# Minibinder swaps against a CSD domain-containing protein

The binder covered a sheet face of the target, a cold-shock domain (CSD) protein, where aromatic side chains lay among lysines and other polar residues.

Target sequence: MSNEQYQGKVKQYNADKGYGFIACPEGEVFFHISDFPADGIEPKRNDRVKFNVVKNGNKFKAVKIERVEDQSAKAKKSKVAAHNQSITSSLLSNFRR

Starting minibinder, 90 residues: SIDRVIAVLERFAPEAARALRRVRDRLSPENQARLQAIYERLRREGRAASPKAILKAIGDLGFDVYQENGPEALDAVMDAAKTLIEIYAQ

This is the structural model for those sequences.
């Protein structure tokens, strides 16, 4: 399998249920929060992301998801936020609380 | 079958139970067993269950349900899984 990455935008994310979809030219791509970086930053609508895909029939799942960042402010904030928020998704919070 | 999952949901989240019941017969036996297994693991282990392992299993199940049965079944299954976490891993 190639290491080819795709790009898209988070179309929607249901934080309570832990899943969402990414819009890209190839179509709508499912994702689950477990495939987002464990950096504590929750997916948000319109986040630009790059990812690999797993295909099953006519559907795609995004894996190895990373945000597309500019070279300065976002990369710096992601490092700080990852330290502070590595487990803040609503589903992980339920396990902790 | 996932009838035990539905029975638990009836007590704590009747809307989730109705949604899952509506799609139950469309879910393959394999995917029903996977949801049942997630339920049994949460019931048995509670807060001791590995969050990484549980969420991975939920995500894998969700994707297969989405492919096989579409977005309504996906949402019902993910709602059920989220509710089971709330019931047993709080």
């Amino acid at each position: 399998m190639s290491n080819e990455q795709y790009q898209g935008k988070v179309k929607q994310y249901n934080a309570d249920k832990g899943y969402g979809f990414i819009a890209c030219p190839e179509g709508e791509v499912f994702f689950h929060i477990s495939d987002f970086p464990a950096d504590g930053i929750e997916p948000k609508r319109n986040d630009r992301v790059k990812f690999n895909v797993v295909k099953n029939g006519n559907k795609f799942k995004a894996v190895k998801i990373e945000r597309v960042e500019d070279q300065s402010a976002k990369a710096k904030k992601s490092k700080v936020a990852a330290h502070n928020q590595s487990i803040t998704s609503s589903l992980l919070s339920n396990f902790r609380r | 079958s996932i009838d035990r999952v539905i029975a638990v949901l009836e007590r704590f989240a009747p809307e989730a139970a109705r949604a899952l019941r509506r799609v139950r017969d469309r879910l393959s036996p394999e995917n029903q067993a996977r949801l049942q297994a997630i339920y049994e693991r949460l019931r048995r282990e509670g807060r001791a269950a590995s969050p990484k392992a549980i969420l991975k299993a939920i995500g894998d199940l969700g994707f297969d349900v989405y492919q096989e049965n579409g977005p309504e079944a996906l949402d019902a299954v993910m709602d059920a899984a989220k509710t089971l976490i709330e019931i047993y891993a709080q």

Initially, binder helices 4 and 5 lay across the target's Tyr19, Phe21, Phe30 and His32 and also met its C-terminal tail around Phe95. Structures and outcomes were computed, not measured, and each change in binding reflects how a structure prediction model rated the variant's interface. Each variant was built on, and compared with, the best design so far, called the current lead.

## I54V/L55N

With I54V/L55N, the modelled interface deteriorated sharply. In helix 4, Ile54 had rested against target Phe95, and Leu55 against target His32, Leu91 and Leu92. Asn55 kept only His32, Val54 found no steady partner, and other binder contacts with Phe95 disappeared. Lost hydrophobic packing may explain this, though neither swap was tested alone.

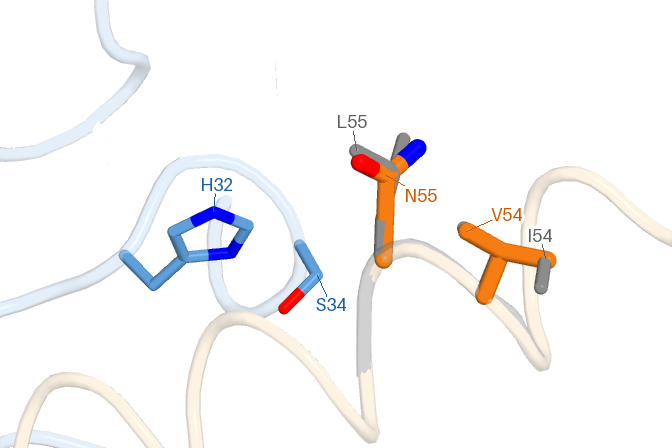
L55N and I54V beside target His32 and Ser34, with old side chains gray, new ones orange and target residues blue. Here and below, any dashes link polar atoms that lie close in one sampled model; a bond that most other predictions lack is treated as absent in the text.

## L74A

L74A came out far behind in the prediction. Leu74, in helix 5, had lain against target Tyr19, Phe21 and Phe30. With alanine, the model could not place the binder reliably, probably because a methyl group was too small to cover those rings.

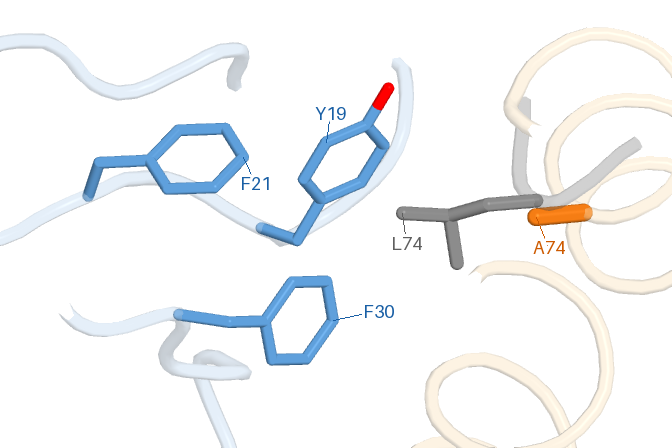
L74A with target Tyr19, Phe21 and Phe30.

## L74I

L74I made the modelled interaction much weaker and left the binding mode uncertain. Isoleucine matches leucine in size and hydrophobicity but branches nearer the backbone, so shape apparently mattered against the target's aromatic patch.

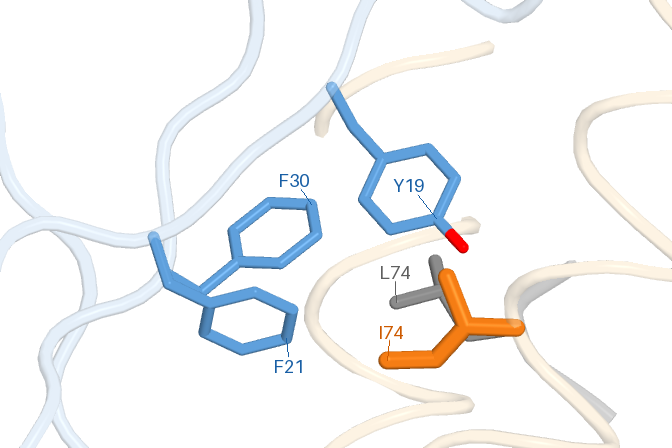
L74I beside target Tyr19, Phe21 and Phe30.

## G59L/L74F

G59L/L74F was predicted to be very harmful, and no dependable complex emerged. Gly59, in helix 4, had only grazed target Phe30 and His32. Leucine may have crowded that spot, or the rigid Phe74 may have fitted the target's rings poorly.

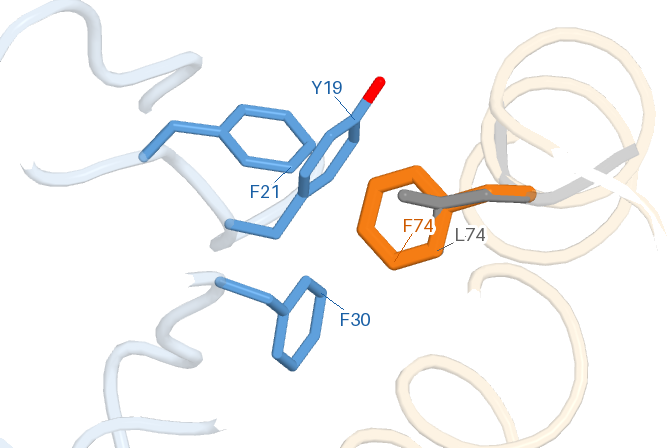
L74F laid onto the earlier design's pose, with target Tyr19, Phe21 and Phe30.

## Y66L/Q67I/Q90H

Predicted binding was weaker with Y66L/Q67I/Q90H. In helix 4, Leu66 kept the tyrosine's contacts with target Phe21 and Phe30 but lost Lys59, while Ile67 kept target Asn56 and Lys59 but lost Gly57. The binder's last residue gave up its faint contact with the target's tail. Thinner packing near target Lys59 was one possible cause.

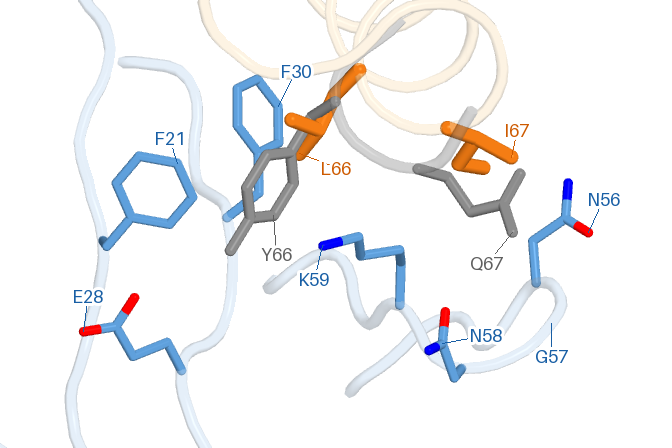
Y66L and Q67I with target Phe21, Phe30, Asn56, Gly57 and Lys59.

## P51E/Q90N

P51E/Q90N came out ahead in the prediction and became the current lead. Glu51, in helix 4, lay against target Phe95 as proline had. Gln90 had brushed target Asn94 and Arg97, whereas Asn90 brushed only Asn94. Binder Leu42 and Leu55 also lost packing against the tail, so the contacts did not explain the gain.

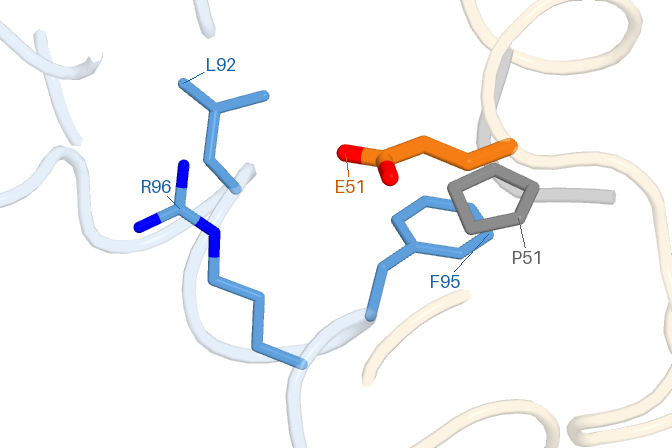
P51E with target Leu92, Phe95 and Arg96.

## Q67A/P71E/L74M

The modelled interface improved with Q67A/P71E/L74M, and all three swaps were carried forward. Ala67 still met target Asn56 and Lys59, and Glu71, in helix 5, came just within reach of target Tyr19. Met74 covered target Tyr19 and Phe30, as leucine had in the preceding lead. Elsewhere, binder Lys56 gained a salt bridge to target Asp35, while binder Asp75 lost one to target Lys17. Flexible, unbranched methionine may have suited the rings, but its contribution was not isolated.

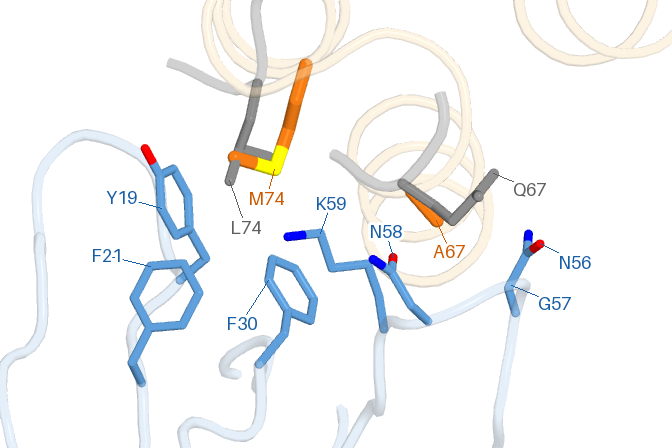
Q67A and L74M with target Tyr19, Phe21, Phe30, Asn56 and Lys59.

## F63Y/E71T

F63Y/E71T left predicted binding far weaker, with no trustworthy placement of the binder. Phe63, in helix 4, had nestled among target Phe30, Asn56, Lys59, Phe60 and Lys61, whereas Glu71 had been peripheral. A hydroxyl forced into that enclosed site seemed the likelier problem, although threonine could also have unsettled helix 5.

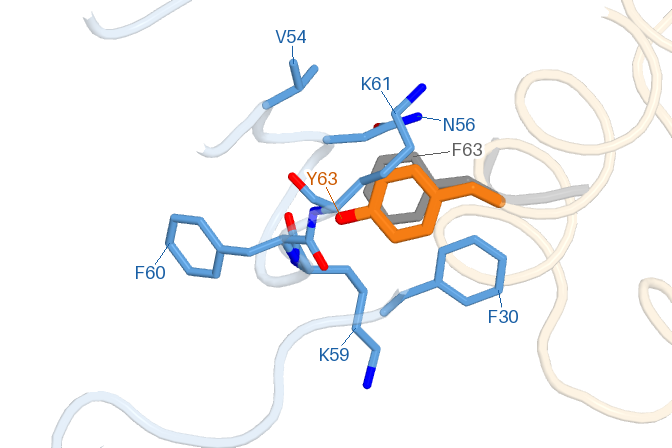
F63Y laid onto the earlier design's pose, among target Phe30, Val54, Asn56, Lys59, Phe60 and Lys61.

## L55F/F63V/D64N

After L55F/F63V/D64N, the modelled interaction became much weaker and its geometry unreliable. Valine probably underfilled the site of Phe63. Asn64 removed the charge from a hydrogen-bond partner of target Asn56, and Phe55 added bulk near target His32 and Ser34, so any of the three could have contributed.

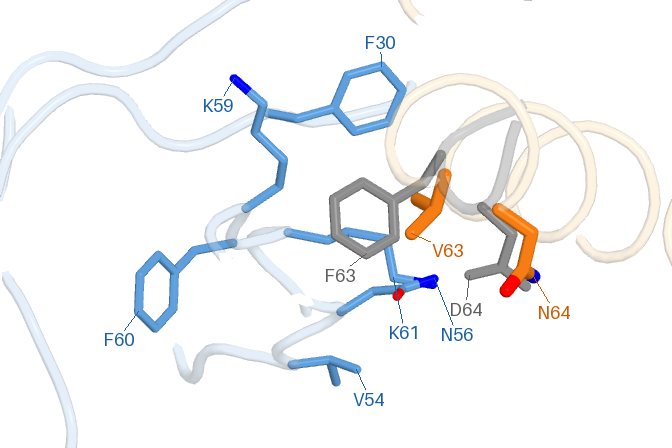
F63V and D64N laid onto the earlier design's pose, near target Phe30, Asn56, Lys59 and Lys61.

## D60S

D60S was predicted to be harmful. Asp60, in helix 4, had formed a salt bridge with target Lys61, which the neutral serine scarcely reached. That pairing apparently outweighed any repulsion between Asp60 and nearby target Asp35, though contacts also shifted elsewhere.

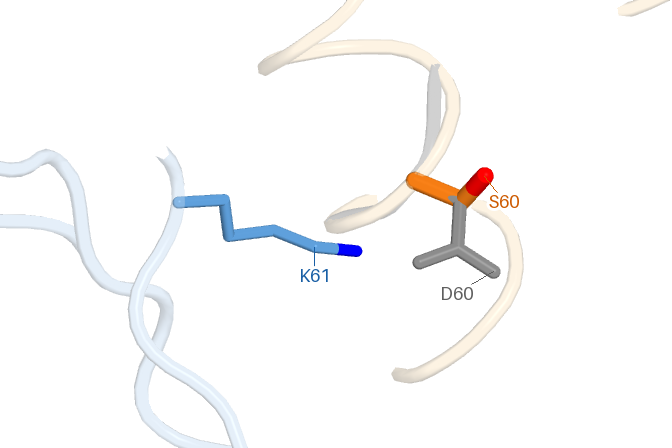
D60S with target Lys61, the old binder laid onto the new pose.

## G59F/F63H/K82A

G59F/F63H/K82A fell far behind the current lead in the prediction, and the model settled on no convincing arrangement. The swaps put a large ring close to target Phe30 and His32, made binder position 63 more polar, and removed the hydrogen bond from Lys82, in helix 5, to the backbone of target Asp16. Their costs could not be separated.

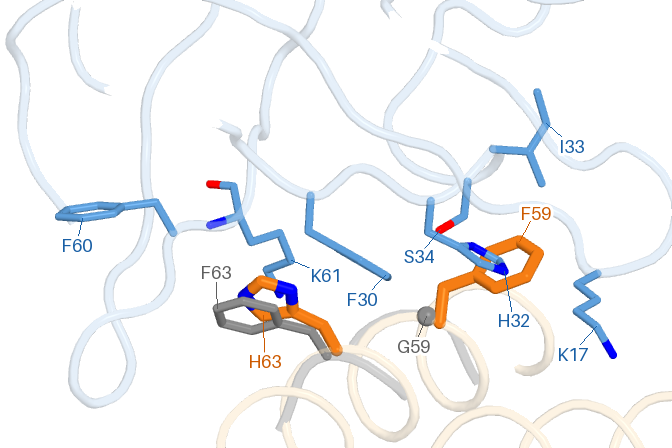
F63H and G59F laid onto the earlier design's pose, near target Phe30, His32, Phe60 and Lys61.

## D60E/A67D/M74E

The modelled interface deteriorated greatly with D60E/A67D/M74E, leaving the new contacts uncertain. Ala67 had sat against target Asn56 and Lys59, and Met74 against target Tyr19 and Phe30. Burying carboxylates in their place was probably costly, and the longer Glu60 may have disturbed the salt bridge to target Lys61.

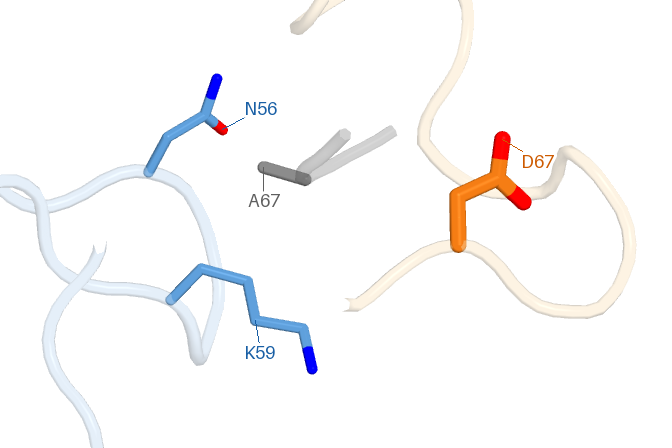
A67D laid onto the earlier design's pose, beside target Asn56 and Lys59.

## G59S

G59S made predicted binding stronger and joined the current lead. Where glycine had made only glancing contact, Ser59 pressed against target His32 and hydrogen-bonded to target Asp35 and Lys61. Binder Leu55, Ile58 and Phe63 gained packing with target Ser34, His32 and Val54, respectively. Binder Lys56 lost its salt bridge, but close like-charge pairings involving it and Asp60 also disappeared. A small hydroxyl side chain seemed to fill this polar gap without crowding it.

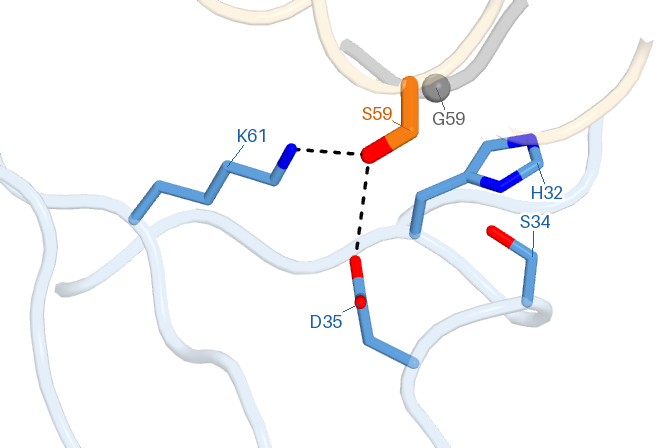
G59S with target His32, Ser34, Asp35 and Lys61.

## S59L/A67Y

With S59L/A67Y, the modelled interaction got far weaker, and the binder's position became doubtful. Leucine could not replace the serine's hydrogen bonds, and tyrosine added bulk beside target Asn56 and Lys59. Every variant with a large residue at binder position 59 fared badly, suggesting limited room, although each carried other swaps.

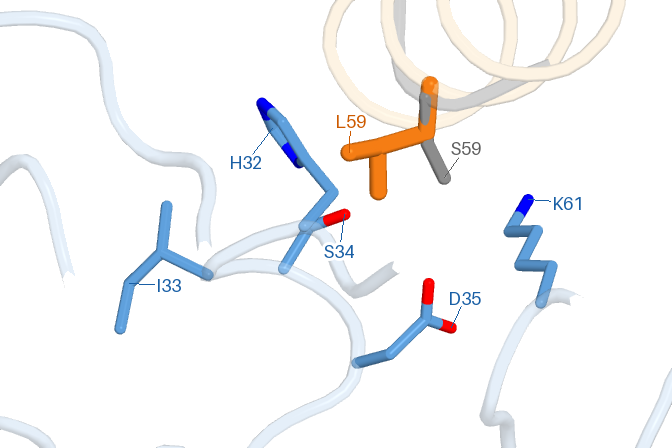
S59L laid onto the earlier design's pose, with target His32, Ser34, Asp35 and Lys61.

## D64I

D64I was predicted to be strongly harmful. Asp64, in helix 4, had hydrogen-bonded to target Asn56, which the nonpolar isoleucine merely skimmed. Binder Ile58 and Asp75 also lost packing with target His32 and Tyr19, respectively, suggesting that the bond helped to seat both helices.

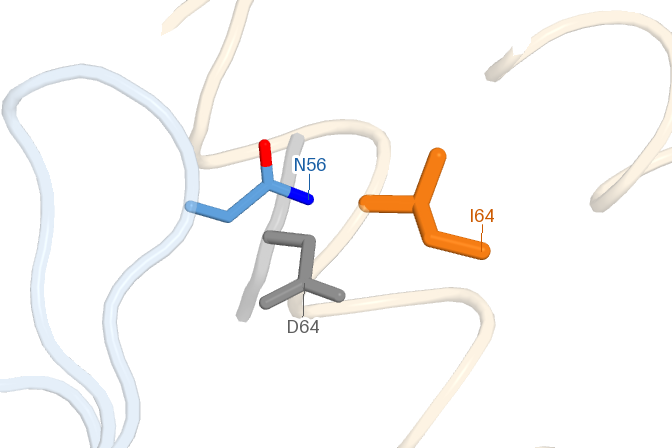
D64I with target Asn56, the old binder laid onto the new pose.

## D64F/Y66F/M78F

Predicted binding was much weaker for D64F/Y66F/M78F. Phe66 kept the tyrosine's packing partners, and Phe78, in helix 5, added target Phe30 to the methionine's contacts with Tyr19 and His32. Phe64, however, lost the hydrogen bond to target Asn56. Given the result for D64I, that loss was the most plausible cause.

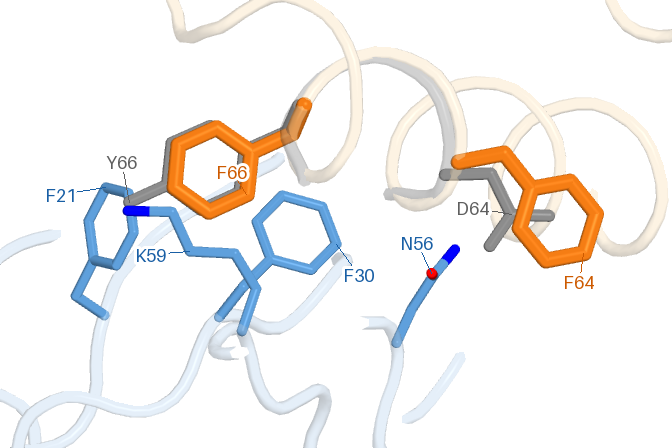
Y66F and D64F with target Phe21, Phe30, Asn56 and Lys59, the old binder laid onto the new pose.

## M78R/D79N

M78R/D79N came out far behind in the prediction, without a reliable bound structure. Arginine brought a charge to the spot where Met78 had covered target Tyr19 and His32, which may have spoiled that packing. Asn79 removed a negative charge near both Asp16 and Lys17 of the target, with unclear effect.

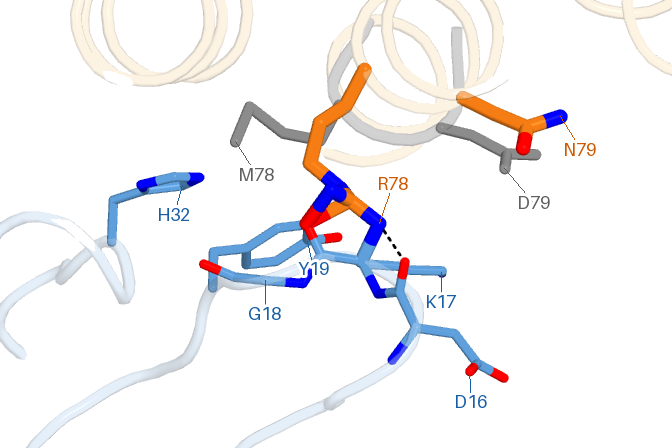
M78R and D79N with target Asp16, Lys17, Tyr19 and His32.

## The final design

The best design carried P51E/G59S/Q67A/P71E/L74M/Q90N. It came out far ahead of the start in the prediction, and its interface was modelled with confidence.

Final sequence: SIDRVIAVLERFAPEAARALRRVRDRLSPENQARLQAIYERLRREGRAASEKAILKAISDLGFDVYAENGEEAMDAVMDAAKTLIEIYAN

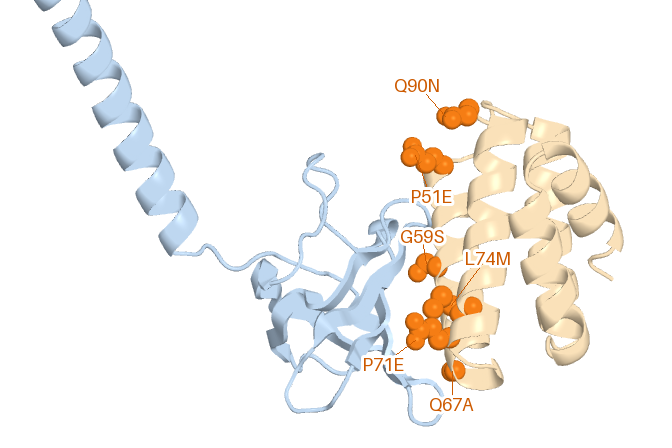
The final complex, with the target pale blue, the binder pale orange and side chains that differ from the start as orange spheres.

## What this target wants from a binder

The predictions favored well-fitted hydrophobic side chains over the target's aromatic face. Binder Phe63 occupied the site bounded by target Phe30 and the stretch from Val54 to Lys61, while Tyr66, Met74 and Met78 together covered target Tyr19, Phe21, Phe30 and His32. Position 74 suited leucine or methionine, and alanine sufficed at 67. The final interface had no steady packing against the target's tail.

Around this core, the predictions favored short polar side chains with specific target partners: Ser59 for Asp35 and Lys61, Asp60 for Lys61, and Asp64 for Asn56. Single swaps supported each of these choices. Binder Asp75 and Lys82 also formed salt bridges to target Lys17 and Asp16, respectively, though neither was tested alone.

The clearest things to avoid were alanine or isoleucine at binder position 74, serine at 60 and a hydrophobic residue at 64. Less directly, combined swaps argued against bulk at 59, replacing Phe63, and charge at 74 or 78.